# Antibody variants against ribosomal protein bL25

The target was a bacterial L25 domain-containing protein, large ribosomal subunit protein bL25: MYMAISATVHQGLTKGQRKEWRRKGYATAVLYGKGRAPLQLLVPAHEVIQAVVQQGGKKNAVLELSIQNGSAAVYQVRVKEIQRHLTSHEPIHFDFHVQDASGTV

The starting antibody Fv, numbered sequentially along each chain, was: VH: QVQLVQSGAEVKKPGASVKVSCKASGYVPPNIATNWMRQAPGQGLEWMGWITPRNGETKYADKFQGRVTFTLDTSISTAYMELSRLRSDDTAVYYCARVDLNPNAFVYWGQGTLVTVSS VL: DVVMTQSPLSLPVTLGQPASISCRSSQSLQDKFGITLLHWYLQKPGQSPQLLIYKVSNRASGVPDRFSGSGSGTDFTLKISRVEAEDVGVYYCMQNLHYPYTFGQGTKLEIK

Predicted complex (target, then binder):
Amino acid sequence: MYMAISATVHQGLTKGQRKEWRRKGYATAVLYGKGRAPLQLLVPAHEVIQAVVQQGGKKNAVLELSIQNGSAAVYQVRVKEIQRHLTSHEPIHFDFHVQDASGTV
Amino acid sequence: QVQLVQSGAEVKKPGASVKVSCKASGYVPPNIATNWMRQAPGQGLEWMGWITPRNGETKYADKFQGRVTFTLDTSISTAYMELSRLRSDDTAVYYCARVDLNPNAFVYWGQGTLVTVSS
Amino acid sequence: DVVMTQSPLSLPVTLGQPASISCRSSQSLQDKFGITLLHWYLQKPGQSPQLLIYKVSNRASGVPDRFSGSGSGTDFTLKISRVEAEDVGVYYCMQNLHYPYTFGQGTKLEIK
């Protein structure tokens, strides 16, 4: 079962901007794989972790990312890496790998 | 550089159906929906819906629900819009378009297909 | 449905003079990330629409800096600082946050 997780594209964030987004519950992420250019994303960190836990951990989880805002771009991904603060263990960055890249159209 | 090329103009009678094609060429980002709009003569643009290649999901504007069908043939990078039970007020130029994720707006447009419905 | 209301609908302008087009939405166009999904398109005579301004104020690739966009919430403005002959066409505001996606009625810019 997939929970659709909303994400948005960003053009690069400063250190201060990343800190502000983290305070609001958002982590940065990158989406890559299958010969596509990477996308830099913001994602709701708690929702991602909750979906991973509900599916039995990072190794097993397949998530559905919806690039919100009318693009109708939906990706099936696995979480390849989770970067966390050393002391708080809060997620700060996710690496998402596309599991099934559709062709053109 | 993405190009969208649509099928040619059509003349139809009321009650018929029309199927418009939209072929993508060049580098096309995967998993981006194809959107369909129309523009009646002398009027503005109206969104009809989209079809996403990821899971074949469609979204139809309520106005067209039950009369429009979107399909894909991924082997030839082509999307189709079929509109049935045509009426004279379906006369319009029909456009396909795709989002570029960075602006998150319609950057790629087909050239348009005129569909004329007359008795 | 979100109604997009443009003003004026017809805009005759003398070459070299400024032009301004208003767009009002019936609902906020700001998403949960604080991003406002309001875009401007130009449809030149005989052509498909082309993106001019995205997300309120960002110029699309190749769009001259005489075009600018502003606004927030439900009120948005497109400005042309000095109108040139190539600017003739119909301008549409458009939102793609709420289904169905909707366009304004269009503003026809003409050189008088």

All structures and changes in binding here are predictions, not measurements.

## The heavy-chain loops H3 and H1

The first variant had leucine in place of heavy-chain Val99 and histidine in place of heavy-chain Asn104, and it was strongly disfavored by the calculation. In CDR-H3, Val99 had rested against target Ser71, while Asn104 hydrogen-bonded to the backbone of target Asn69 and Ser71. The variant yielded no reliable binding pose, perhaps because one or both larger side chains crowded this target loop. The starting design remained the incumbent, the best so far and the basis for further mutations.

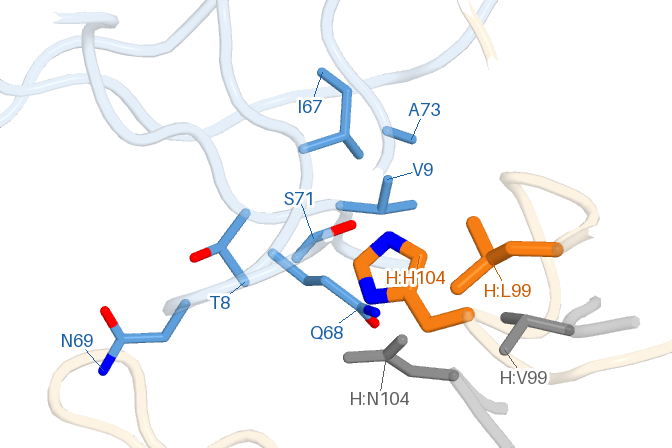
Heavy-chain Val99 to leucine and Asn104 to histidine near target Asn69 and Ser71, with old side chains gray, new ones orange and target residues blue. The close-ups each come from a single predicted structure, whose polar contacts are dashed; only those that persist from model to model count as bonds in the text.

With asparagine in place of heavy-chain Val28 and aspartate in place of heavy-chain Pro29, predicted binding was improved. Val28 had only grazed the target's C-terminus, and neither Pro29 nor the new Asn28 held a steady contact. Asp29, however, formed a salt bridge with target Arg36 and both packed against and hydrogen-bonded to target Tyr75. A carboxylate suits this pairing of a positive charge and a hydroxyl, making Asp29 the likelier contributor, although the mutations were not separated. Elsewhere, light-chain Asn96 gained a hydrogen bond to the backbone of target Gly70, and heavy-chain Arg54 lost its salt bridge to target Asp100. This variant became the incumbent.

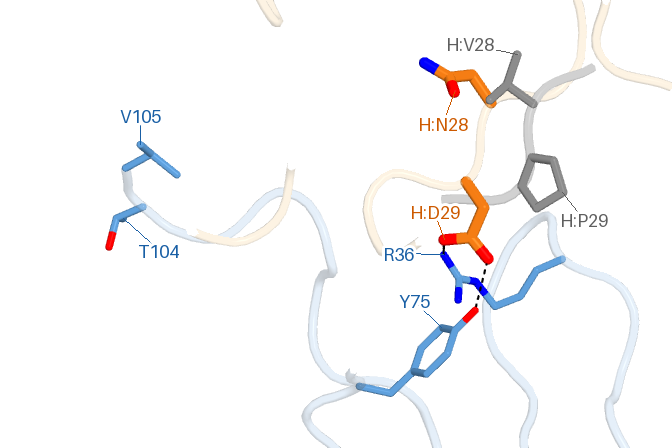
Heavy-chain Val28 to asparagine and Pro29 to aspartate, with target Arg36, Tyr75, Thr104 and Val105.

Phenylalanine in place of heavy-chain Asn31, together with aspartate in place of light-chain Lys55, brought a large predicted loss. Asn31 had lain against target Tyr75, and Lys55 had brushed target Val9. No dependable complex emerged to show whether the bulky ring or the charge reversal mattered more.

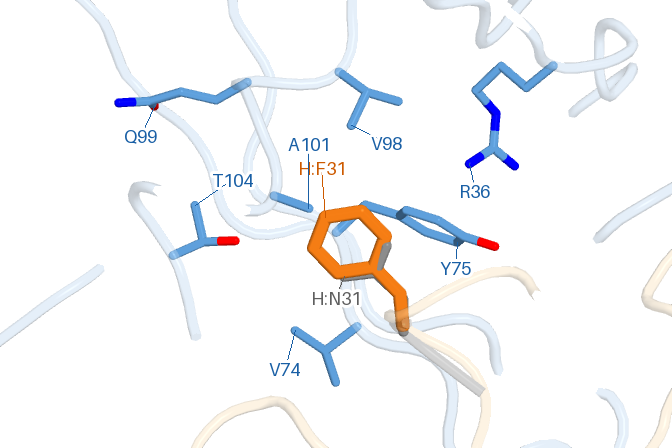
Heavy-chain Asn31 to phenylalanine, near target Arg36, Val74 and Tyr75.

## The hydrophobic patch and its rim

Tyrosine in place of heavy-chain Leu101 and phenylalanine in place of light-chain Asn96 were together predicted to be highly deleterious. Leu101 had occupied a hydrophobic patch formed by target Leu39, Ile67, Ala73 and Tyr75, and Asn96 had hydrogen-bonded to target Gly70. The antibody could no longer be placed with confidence. Tyrosine may have been too bulky for the patch, and a phenylalanine side chain cannot replace an amide's hydrogen bonds.

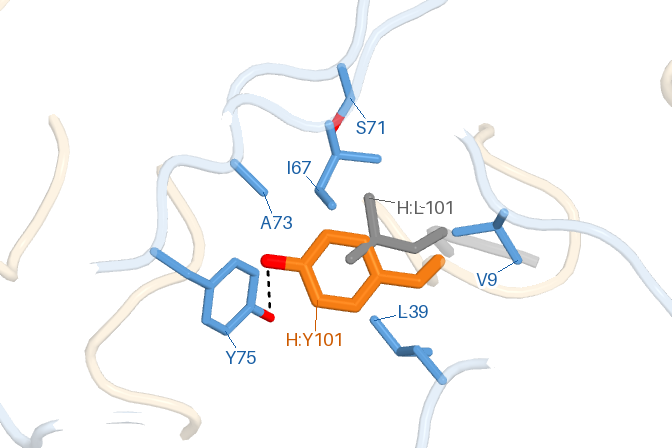
Heavy-chain Leu101 to tyrosine, among target Leu39, Ile67, Ala73 and Tyr75.

Predicted binding was essentially unchanged with asparagine in place of heavy-chain Thr52 and glycine in place of heavy-chain Asn102. Asn52 hydrogen-bonded to the backbone of target Ala72, which threonine had hardly reached, while Gly102 lost a backbone hydrogen bond to target Gln11. Heavy-chain Asn31 and Ala33 also formed backbone hydrogen bonds with target Val74 and Ala72, respectively. Gains and losses may have cancelled, and neither mutation was kept.

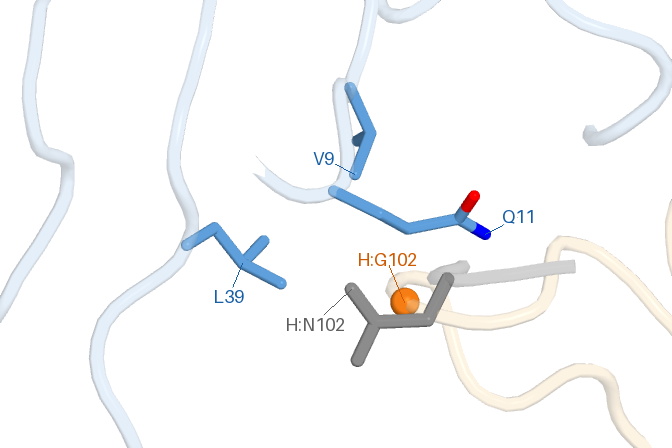
Heavy-chain Asn102 to glycine, beside target Val9, Gln11 and Leu39.

The next variant put aspartate in place of heavy-chain Leu101 and tyrosine in place of light-chain Phe33, and its predicted affinity was much lower. Phe33 had nestled against a separate target surface comprising Ser6, Ala7, Thr8, Trp21 and Tyr26. With no trustworthy pose, the cause was uncertain, but burying a carboxylate in leucine's hydrophobic patch would probably be costly.

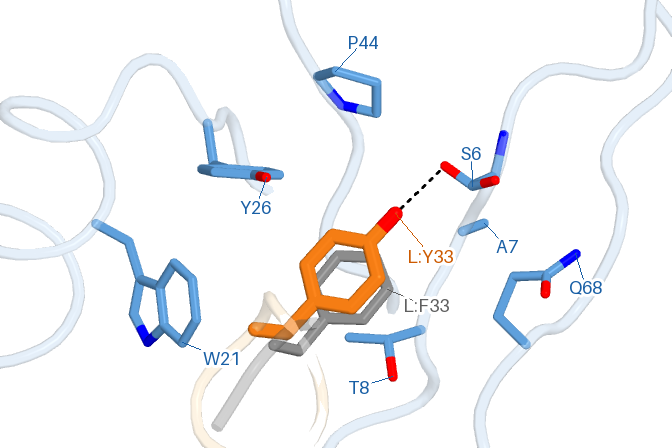
Light-chain Phe33 to tyrosine, with target Thr8, Trp21 and Tyr26.

## The target's Gly70 loop and the light-chain contacts

Alanine in place of heavy-chain Asn104 was predicted to be neutral and was not retained. The hydrogen bond to the backbone of target Asn69 gave way to simple packing against that residue. Since this mutation came alone, it suggested that the bond was dispensable when a small side chain took over.

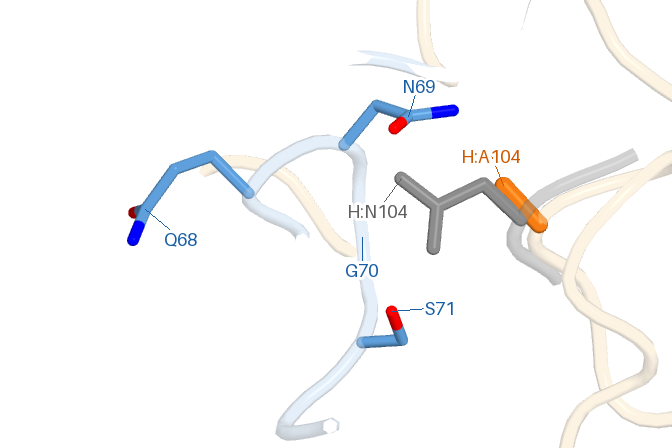
Heavy-chain Asn104 to alanine, beside target Asn69, Gly70 and Ser71.

Leucine in place of heavy-chain Ile32, paired with tryptophan in place of light-chain Tyr101, left predicted affinity about the same. Both aliphatic residues only skimmed the target near Tyr75. The broader tryptophan ring lay more fully against target Gly70 and Ser71 than tyrosine had, but the added contact brought no evident advantage, and the incumbent stayed.

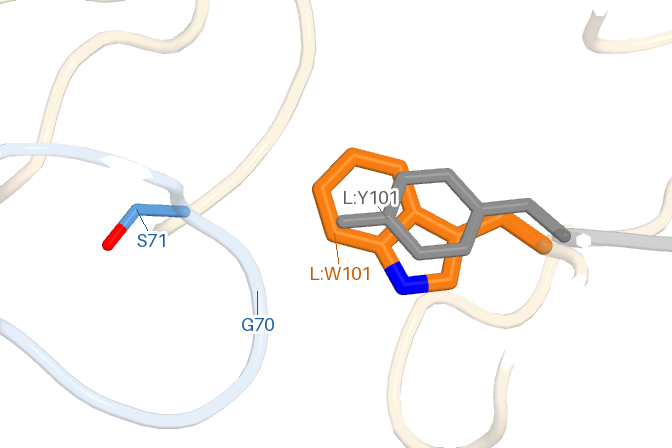
Light-chain Tyr101 to tryptophan, next to target Gly70 and Ser71.

With lysine in place of heavy-chain Leu101 and tyrosine again in place of light-chain Phe33, predicted binding was sharply reduced, and no convincing pose was found. Charges of both signs had now fared poorly where leucine met target Leu39 and Ile67, consistent with a need for a nonpolar side chain. Both variants also carried Tyr33, however, so its added hydroxyl could have been partly or wholly responsible.

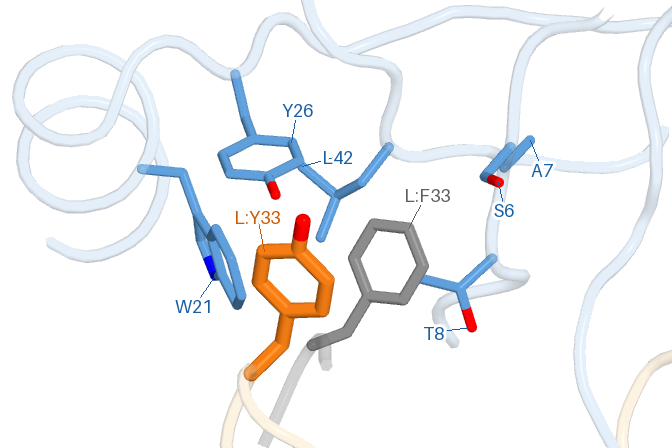
Light-chain Phe33 to tyrosine, overlaid on the earlier design's pose, with target Trp21, Tyr26 and Leu42.

## Around target Arg36 and Val74

Serine in place of heavy-chain Asp29 and alanine in place of heavy-chain Val99 produced a large predicted loss. Ser29 kept none of aspartate's contacts with target Arg36 and Tyr75, and Ala99 no longer held against target Ser71. New hydrogen bonds from heavy-chain Asn31 to target Val74 and Asp100 apparently did not compensate. The missing charge, the missing packing or both could explain the result.

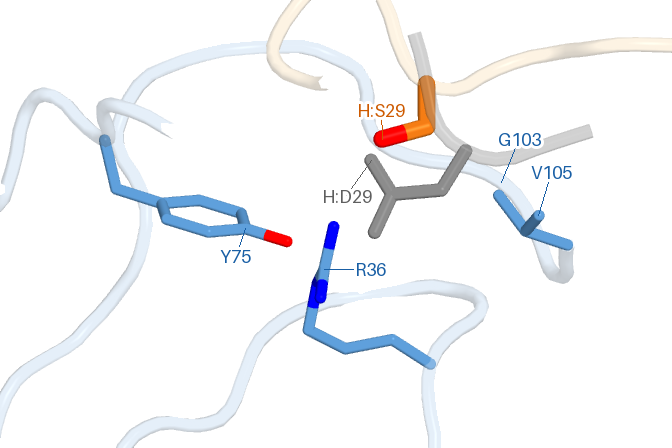
Heavy-chain Asp29 to serine, with target Arg36 and Tyr75.

On its own, serine in place of heavy-chain Arg54 was neither favored nor disfavored by the calculation, and it was set aside. Arginine's packing against target Val74 and Gln76 was exchanged for a hydrogen bond to the Val74 backbone. Having already lost its salt bridge in the incumbent, the arginine may have had little left to give up.

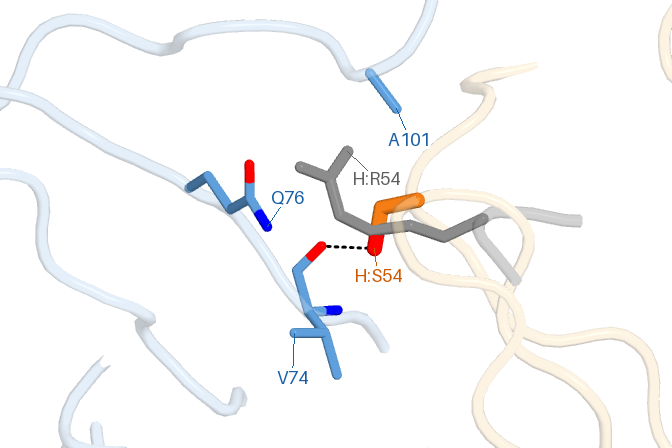
Heavy-chain Arg54 to serine, near target Val74 and Gln76.

Leucine in place of heavy-chain Asp29, combined with serine in place of light-chain Tyr101, was predicted to be strongly deleterious, leaving the pose uncertain. Leucine could not reproduce the salt bridge to target Arg36 or the hydrogen bond to target Tyr75. Tyr101 had made only glancing contact with target Gly70 and Ser71, so losing aspartate seemed the likelier cause, though the ring might also have supported the antibody's own loops.

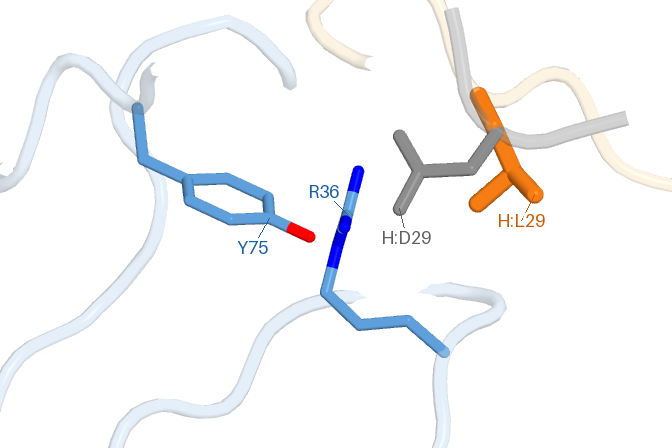
Heavy-chain Asp29 to leucine, beside target Arg36 and Tyr75.

## CDR-H3 beside target Gln11 and Leu39

Proline in place of heavy-chain Asn102 left predicted binding effectively unchanged. Proline, which has no backbone NH, leaned on target Gln11 instead of hydrogen-bonding to it, and neighboring heavy-chain Leu101 lost its packing against target Ala73. The loop seemed to tolerate the rigid ring, but the incumbent was retained.

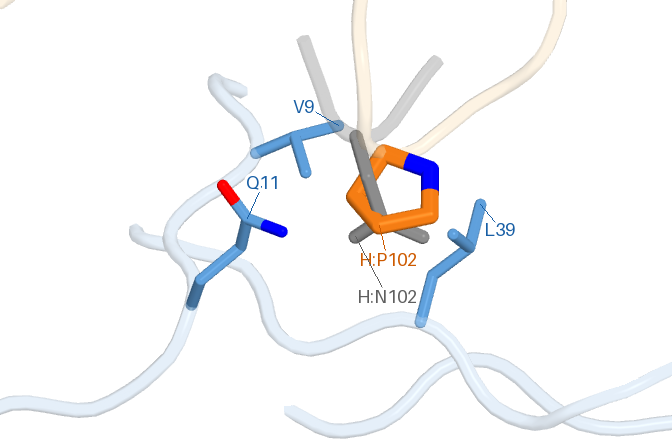
Heavy-chain Asn102 to proline, with target Val9, Gln11 and Leu39.

Tryptophan in place of heavy-chain Asn102 was also predicted to be neutral and was not adopted. The indole spread over target Val9, His10 and Gln11, and the pose shifted. The heavy chain gained hydrogen bonds to the backbone of target Ser71, Ala72 and Val74, while heavy-chain Trp50 and light-chain Leu37 lost packing contacts. Such tolerance suggested a position on the rim, with room to adjust.

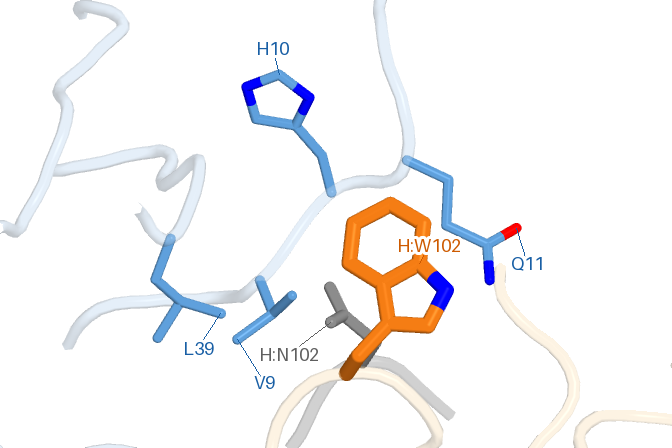
Heavy-chain Asn102 to tryptophan, alongside target Val9, His10 and Gln11.

Glutamate in place of heavy-chain Pro103 gave a predicted gain, making this variant the incumbent. Proline had scarcely touched target Gln11, and glutamate found no steady partner on the target. Heavy-chain Asn31 and Ala33 paired their backbones with target Val74 and Ala72, but those bonds had also appeared in neutral variants, so the contacts did not fully explain the gain. Removing proline may have let CDR-H3 settle differently.

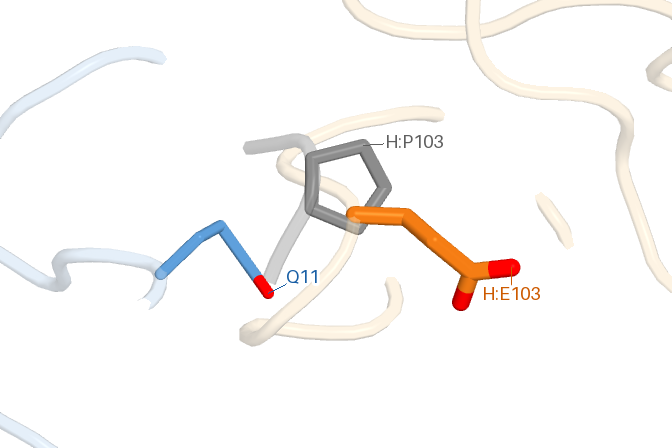
Heavy-chain Pro103 to glutamate, near target Gln11.

With isoleucine in place of heavy-chain Thr52 and methionine in place of heavy-chain Leu101, predicted affinity was much higher. Threonine had only brushed target Val74, whereas isoleucine packed against target Ala72. Methionine kept leucine's contacts with target Leu39, Ile67 and Ala73, though not Tyr75. Heavy-chain Asn102 gained a hydrogen bond to the backbone of target Pro38, and light-chain Tyr99 gained one to target Gln68, while heavy-chain Asp29 let go of target Tyr75. Isoleucine's added nonpolar surface or methionine's flexibility may have improved the fit, but neither was tested alone. Both passed into the new incumbent.

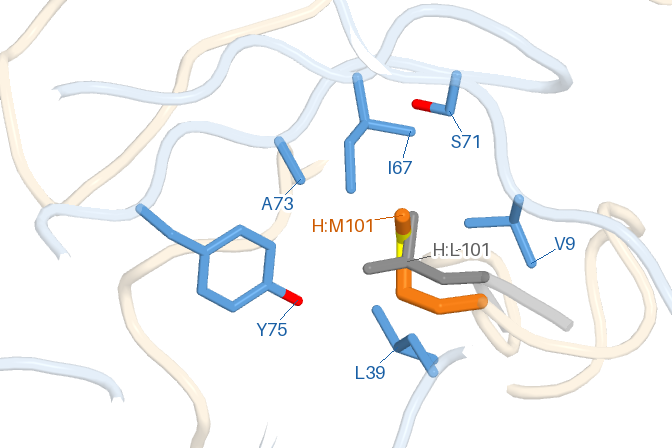
Heavy-chain Leu101 to methionine, among target Leu39, Ile67 and Ala73.

Valine in place of heavy-chain Thr34 and glutamine in place of heavy-chain Asn102 brought no clear predicted gain or loss. Neither Thr34 nor Val34 steadily engaged the target. The longer Gln102 kept the bond to target Pro38, reached target Leu39 and used its backbone to hydrogen-bond to target Gln11. Extra contacts here again seemed to matter little, and the incumbent stood.

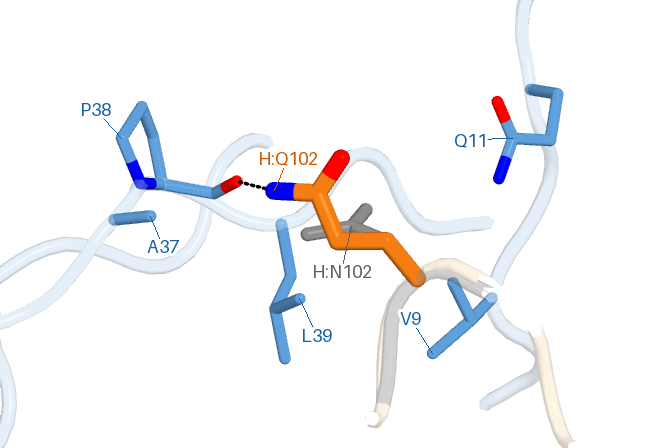
Heavy-chain Asn102 to glutamine, with target Gln11, Pro38 and Leu39.

## The interface as a whole

The best design carried heavy-chain Asn28, Asp29, Ile52, Met101 and Glu103 with an unaltered light chain, and the calculation strongly favored it over the start.

Its sequence was: VH: QVQLVQSGAEVKKPGASVKVSCKASGYNDPNIATNWMRQAPGQGLEWMGWIIPRNGETKYADKFQGRVTFTLDTSISTAYMELSRLRSDDTAVYYCARVDMNENAFVYWGQGTLVTVSS VL: DVVMTQSPLSLPVTLGQPASISCRSSQSLQDKFGITLLHWYLQKPGQSPQLLIYKVSNRASGVPDRFSGSGSGTDFTLKISRVEAEDVGVYYCMQNLHYPYTFGQGTKLEIK

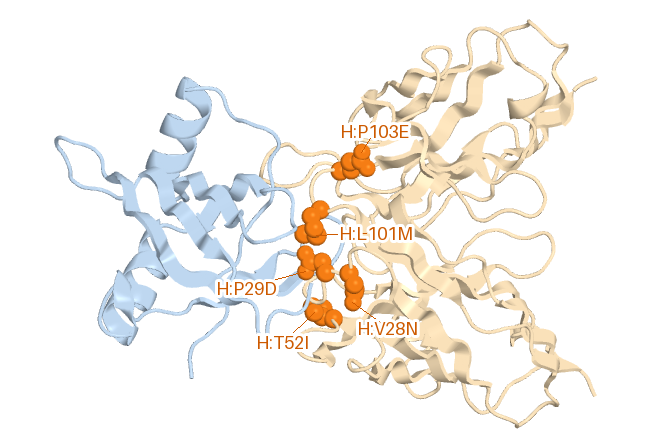
The whole final complex, with the target pale blue, the antibody pale orange and side chains that differ from the start as orange spheres.

Against this target, the predictions favored a flexible, nonpolar side chain at heavy-chain position 101 for the patch around target Leu39, Ile67 and Ala73. Methionine there did best, in company with heavy-chain Ile52 against target Ala72. They also favored aspartate at heavy-chain position 29, facing target Arg36, and glutamate over proline at heavy-chain position 103. The best design retained compact heavy-chain Val99 against target Ser71, polar light-chain Asn96 at target Gly70 and aromatic light-chain Phe33 against target Trp21 and Tyr26, while CDR-H1 paired its backbone with target Ala72 and Val74.

Heavy-chain position 102 accepted varied side chains with little predicted effect, and heavy-chain positions 54 and 104 tolerated small ones. The calculation disfavored variants that put a charge or an aromatic ring at heavy-chain position 101, removed heavy-chain Asp29, or added bulk at heavy-chain positions 31, 99 and 104 or light-chain positions 33 and 96. Each of those losses involved paired mutations, so the cautions apply most firmly to the combinations tested.